# Tuning a nanobody against a HicA family toxin

The target was a HicA family toxin of a type II toxin-antitoxin system.

Target sequence: MSRPDRLLDAMRSNPRDWRIDDVATVCAASGVACTPPRKGSHYKVKHQGMAEILTIPAHRPIKPIYIRALVRFIDAVRESET

Starting nanobody, numbered sequentially along the chain: EVKLVESGGGLVQPGGSLRLSCAASGRIFLIPYNGWYRQTPGKQRDLVAGITLFGLTEYGDSVKGRFTISRDNTKNTVYLQMNSLKPEDTAVYYCAADIILEDGDDYYEYWGQGTQVTVSS

All structures and binding effects described here were computed, and none was measured.

## Trial 1: E58V

The E58V variant, set against the starting design, was predicted to be a weaker binder. In CDR2, E58 had rested against target I65, and valine touched both I65 and R68 of the same target helix. These contacts did not explain the loss, though removing a negative charge near an arginine may have contributed. The starting sequence remained the working design.

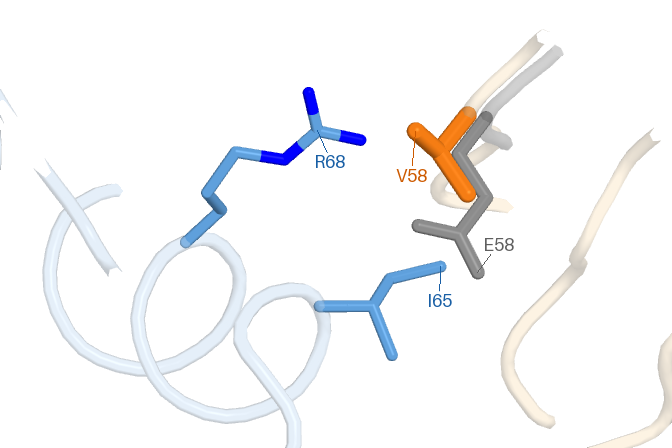
E58V beside target I65 and R68, with the old side chain in gray, the new one in orange and target residues in blue. These views use one predicted model apiece and draw its polar contacts as dashes; the text counts only contacts that most of the models share.

## Trial 2: L56R

Predicted affinity following L56R turned out far lower. The CDR2 leucine had lain along the target helix, against I65, R68, A69 and R72, whereas the variant could not be placed reliably on the target. Arginine probably fared badly because it brought a positive charge up to target R68 and R72 while giving up compact nonpolar packing.

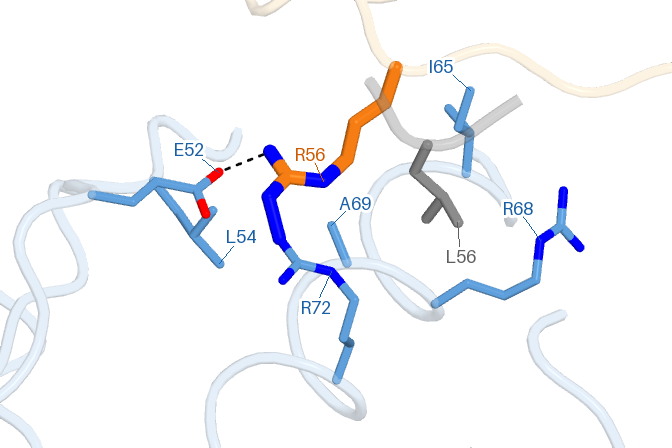
L56R with target E52, L54, I65, R68, A69 and R72.

## Trial 3: D98F

With D98F, the modelled binder held the target far less firmly. D98, in CDR3, had formed a salt bridge with target K63 and a hydrogen bond with target Y66. No dependable binding arrangement emerged for the variant. A phenyl ring can replace neither interaction, which likely accounted for much of the loss.

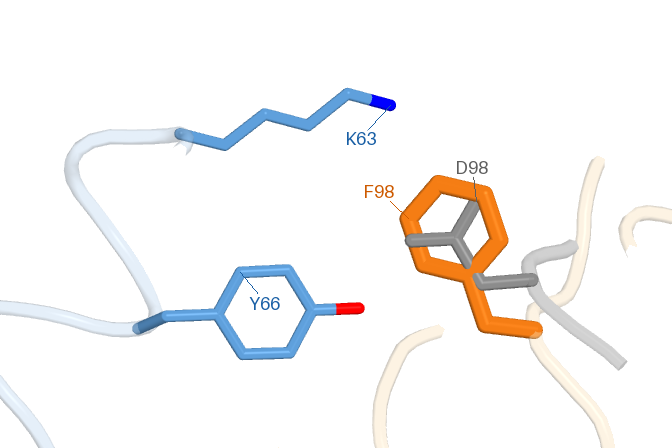
D98F with target K63 and Y66.

## Trial 4: G50Y

Modeling suggested that, upon G50Y, the binder lost much of its affinity. G50 in CDR2 had only grazed target I65, and with tyrosine there the position of the binder became uncertain. A lightly touching glycine does not necessarily mark a space to fill: the large ring may have crowded the target helix or the binder's own neighboring residues.

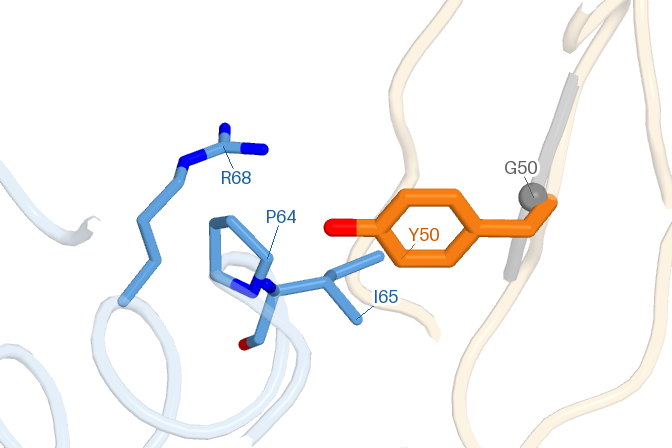
G50Y laid onto the earlier design's pose, with target P64, I65 and R68.

## Trial 5: I100W

The I100W variant, set against the working design, was computed to be a much weaker binder. I100 in CDR3 had packed against H42 on a target strand, but the tryptophan variant yielded no trustworthy complex. Both side chains are hydrophobic, so the greater bulk and flat shape of tryptophan were the likelier problem.

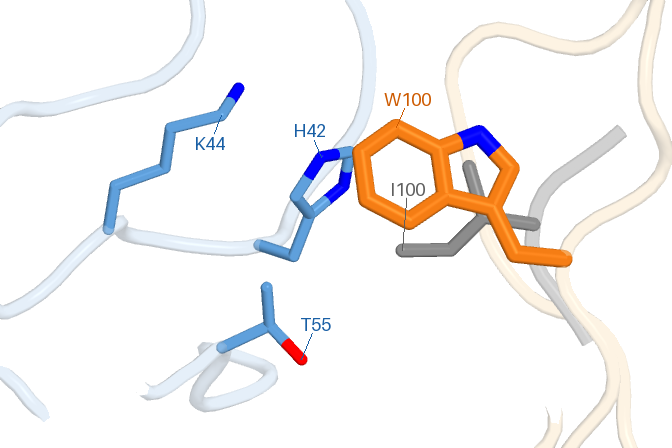
I100W with target H42, K44 and T55.

## Trial 6: D105G

Predicted affinity following D105G turned out higher. D105 in CDR3 had leaned on target K39 and made a backbone hydrogen bond to target H42. Glycine kept only a glancing contact with H42, but binder Y107 gained a hydrogen bond to the backbone of target H59.

Glycine allows backbone angles that other residues disfavor, so it may have let the loop settle in a way that outweighed the lost contacts. D105G was carried forward into the working design.

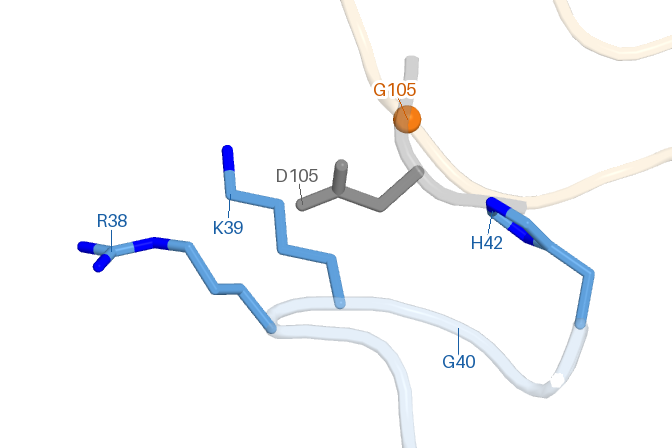
D105G with target R38, K39, G40 and H42.

## Trial 7: T57L

With T57L, the binder was predicted to hold the target less firmly than the new working design did. This CDR2 position kept its backbone hydrogen bond to target R68. Farther away, binder D98 gained packing against target Y66, while binder Y107 lost its hydrogen bond to the target H59 backbone. The cost may therefore have been indirect, arising from a small change in how the loops sat.

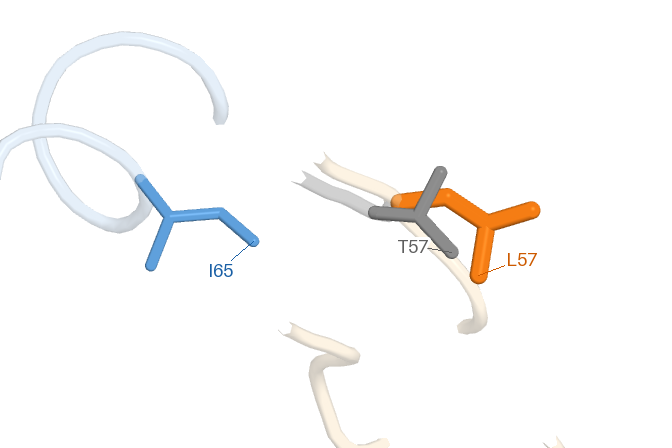
T57L with target I65.

## Trial 8: D98W

Modeling suggested that D98W cost the binder a great deal of affinity. Aspartate had tied CDR3 to target K63 and Y66, and the variant had no well-defined placement. Like phenylalanine, tryptophan put a bulky, uncharged ring where a small carboxylate had been, so lost charge pairing and crowding were both plausible causes.

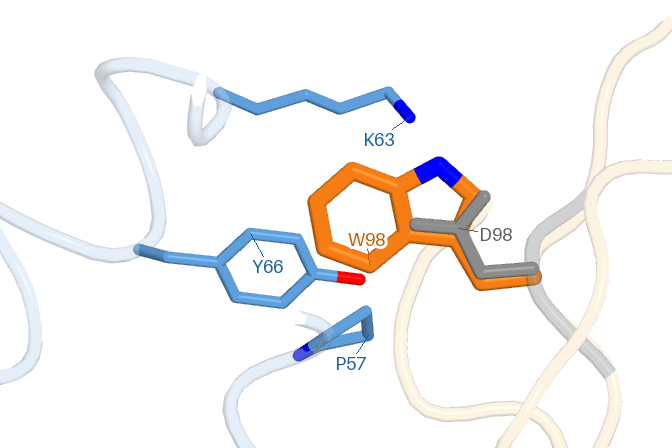
D98W laid onto the earlier design's pose, with target P57, K63 and Y66.

## Trial 9: I100P

Compared with the working design, the I100P variant was a far weaker binder in the prediction. Isoleucine's packing on target H42 disappeared, proline found no lasting partner, and the binder shifted. Binder D98 gave up its salt bridge with target K63 and now packed against and hydrogen-bonded to H42, while binder G104 gained a backbone hydrogen bond to target K44.

In CDR1, P32 lost its contact with target Y66, and Y33 its contact with target K63. This suggested that I100 had helped keep the wider interface aligned.

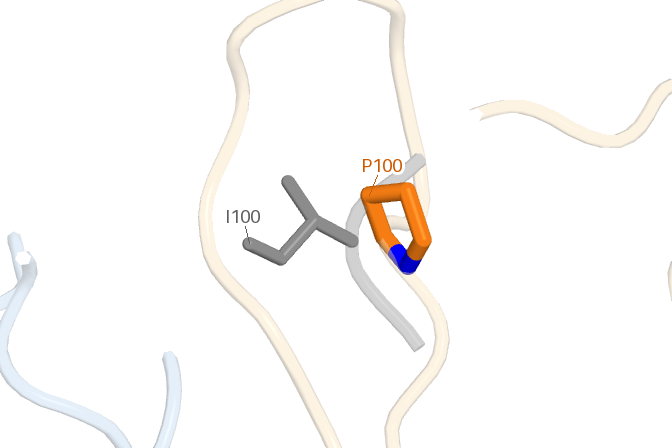
I100P with the old binder laid onto the new pose and no target residue near enough to draw.

## Trial 10: Y107V

Computed affinity following Y107V came out lower. The CDR3 tyrosine had spread across target S41, P57 and H59 and hydrogen-bonded to the H59 backbone. Valine retained only the contact with P57. This partly polar surface appeared to reward the reach of a ring together with a hydrogen-bonding group, and valine's side chain offered neither.

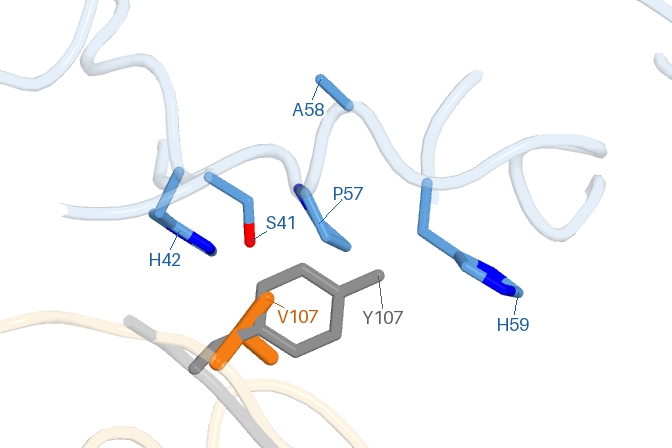
Y107V with target S41, H42, P57, A58 and H59.

## Trial 11: D98Y

With D98Y, the binder was expected to grip the target much less firmly. No convincing complex was found once the aspartate that had engaged target K63 and Y66 was gone. Tyrosine can hydrogen-bond through its hydroxyl, but that group is neutral and lies far from the backbone, which probably made it no better a substitute than the other aromatics.

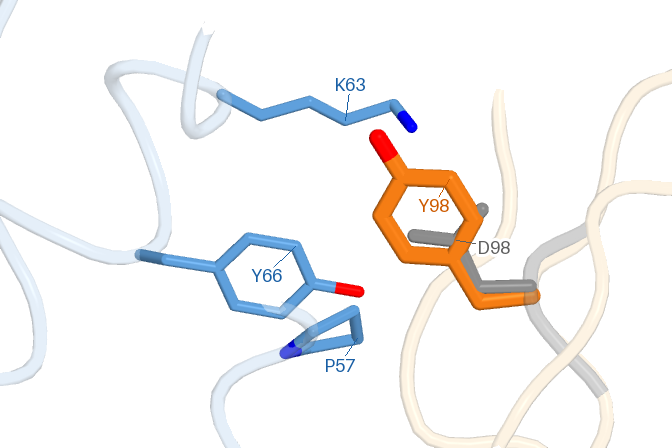
D98Y laid onto the earlier design's pose, with target P57, K63 and Y66.

## Trial 12: L56A

Modeling indicated that, upon L56A, affinity fell sharply. In the working design, L56 had covered target I65, R68 and A69, and with alanine the binding mode was left unresolved. Since alanine added neither charge nor bulk, the result pointed to the value of leucine's own packing against the helix.

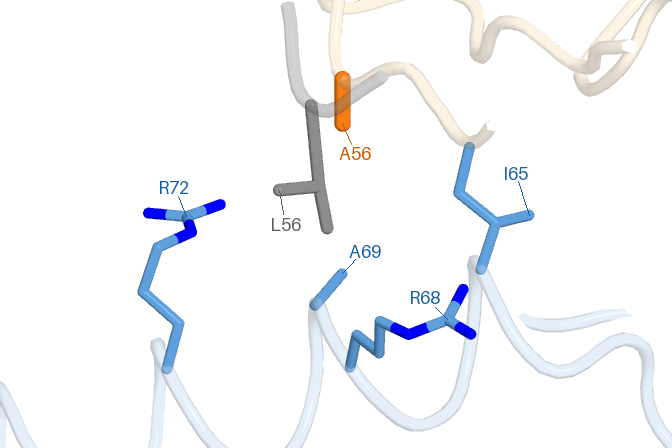
L56A with target I65, R68, A69 and R72.

## Trial 13: I100S

The I100S variant was predicted to bind far more weakly than the working design. Serine made no persistent contact with target H42 or its neighbors, and the binder moved. Binder D98 again traded its salt bridge with target K63 for packing and a hydrogen bond at H42. Binder Y37 came to rest on K63, while binder P32 and Y33 lost their contacts with target Y66 and K63, respectively.

Serine and proline are very different, so their similar effects implicated the missing isoleucine more than any peculiarity of proline's backbone.

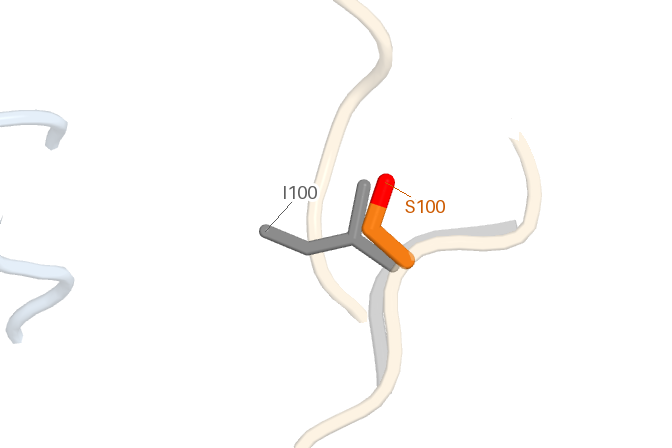
I100S with the old binder laid onto the new pose, where no target residue is close enough to appear.

## Trial 14: P32V

Predicted affinity following P32V turned out lower. P32 in CDR1 had sat against target T55 and Y66, and valine kept both while also reaching target P57. The contacts alone did not account for the decline. Proline's ring may have held CDR1 in a useful shape that valine maintained less well.

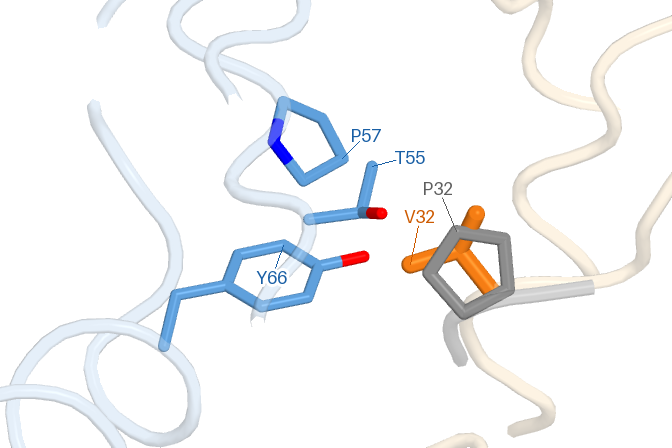
P32V with target T55, P57 and Y66.

## Trial 15: L56D

With L56D, the modelled binder held the target less firmly. Aspartate still touched target A69 and formed a salt bridge with target R72, but leucine's packing on target I65 and R68 was gone. Binder E58 gained a salt bridge with R68, while binder T57 lost its backbone hydrogen bond to that residue.

The loss was milder than with arginine or alanine. Pairing with the helix's positive charges probably repaid part, but not all, of the missing nonpolar contact.

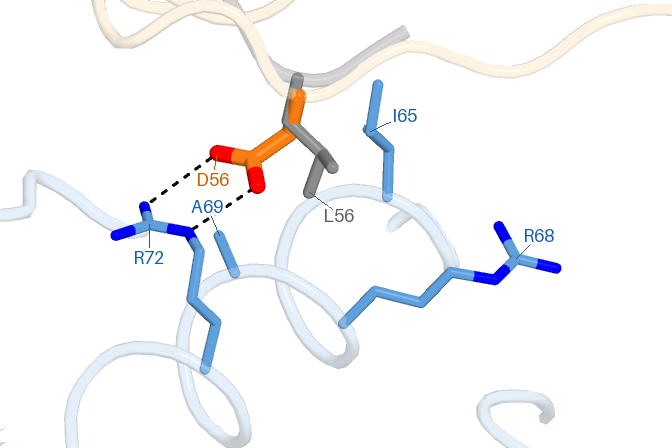
L56D with target I65, R68, A69 and R72.

## Trial 16: D98E

Modeling suggested that, upon D98E, the binder suffered a large loss of affinity. Glutamate preserved the salt bridge with target K63 and the hydrogen bond with target Y66, and also packed against K63. Elsewhere, binder D103 gained a salt bridge with target K44. However, binder Y33 lost its packing on target Y66, binder Y107 its hydrogen bond to the target H59 backbone, and binder E109 its salt bridge with target K63.

Charge alone was apparently not enough here. Even one extra methylene seemed to disturb the surroundings, consistent with the poor showing of the larger aromatics.

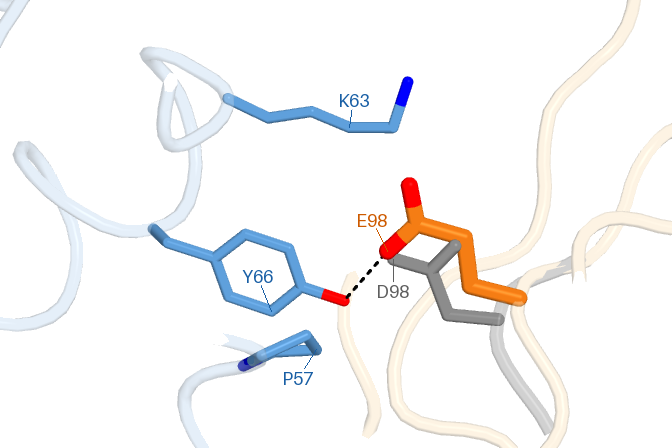
D98E with target P57, K63 and Y66.

## Trial 17: F54L

The F54L variant, set against the working design, was predicted to be a stronger binder. Phenylalanine and leucine at this CDR2 position both packed against target E52, so the contacts left the gain unexplained. The smaller, more flexible leucine may simply have fitted that surface more comfortably. F54L was kept.

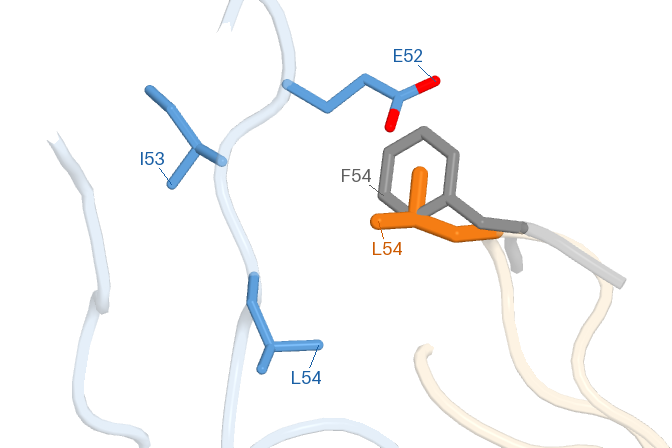
Binder mutation F54L with target E52, I53 and L54.

## The final design

The best design overall was D105G+F54L. It was predicted to bind far better than the starting nanobody, with moderate confidence in the modelled interface.

Final sequence: EVKLVESGGGLVQPGGSLRLSCAASGRIFLIPYNGWYRQTPGKQRDLVAGITLLGLTEYGDSVKGRFTISRDNTKNTVYLQMNSLKPEDTAVYYCAADIILEDGGDYYEYWGQGTQVTVSS

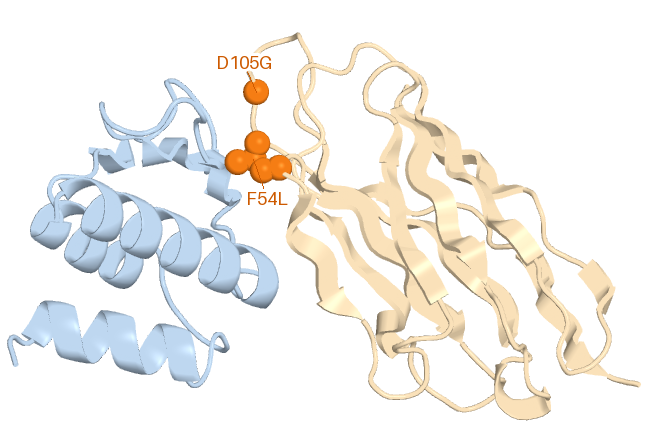
The whole final complex, with the target in pale blue, the binder in pale orange and the side chains changed by D105G+F54L as orange spheres.

## What this target wanted from a binder

The predictions favored a short acidic side chain at binder position 98, paired with target K63 and Y66, with binder Y33 packing alongside and E109 also bridging to K63. They favored medium-sized aliphatic side chains at binder L56, on the target helix, and I100, against target H42. Binder T52, T57 and E58 added contacts along that helix, while the rings of binder P32 and Y107 met the surface around target P57. The gains came from smaller residues: glycine at binder position 105 and leucine at 54.

The predictions argued most strongly against anything tried that was longer than aspartate at binder position 98, tyrosine at 50, positive charge or truncation at 56, and tryptophan, proline or serine at 100. Valine at 32, 58 or 107, leucine at 57 and aspartate at 56 carried smaller penalties. Several of these variants gained contacts and still lost predicted affinity, so preserving the fit of the whole interface appeared to matter more than adding a local interaction.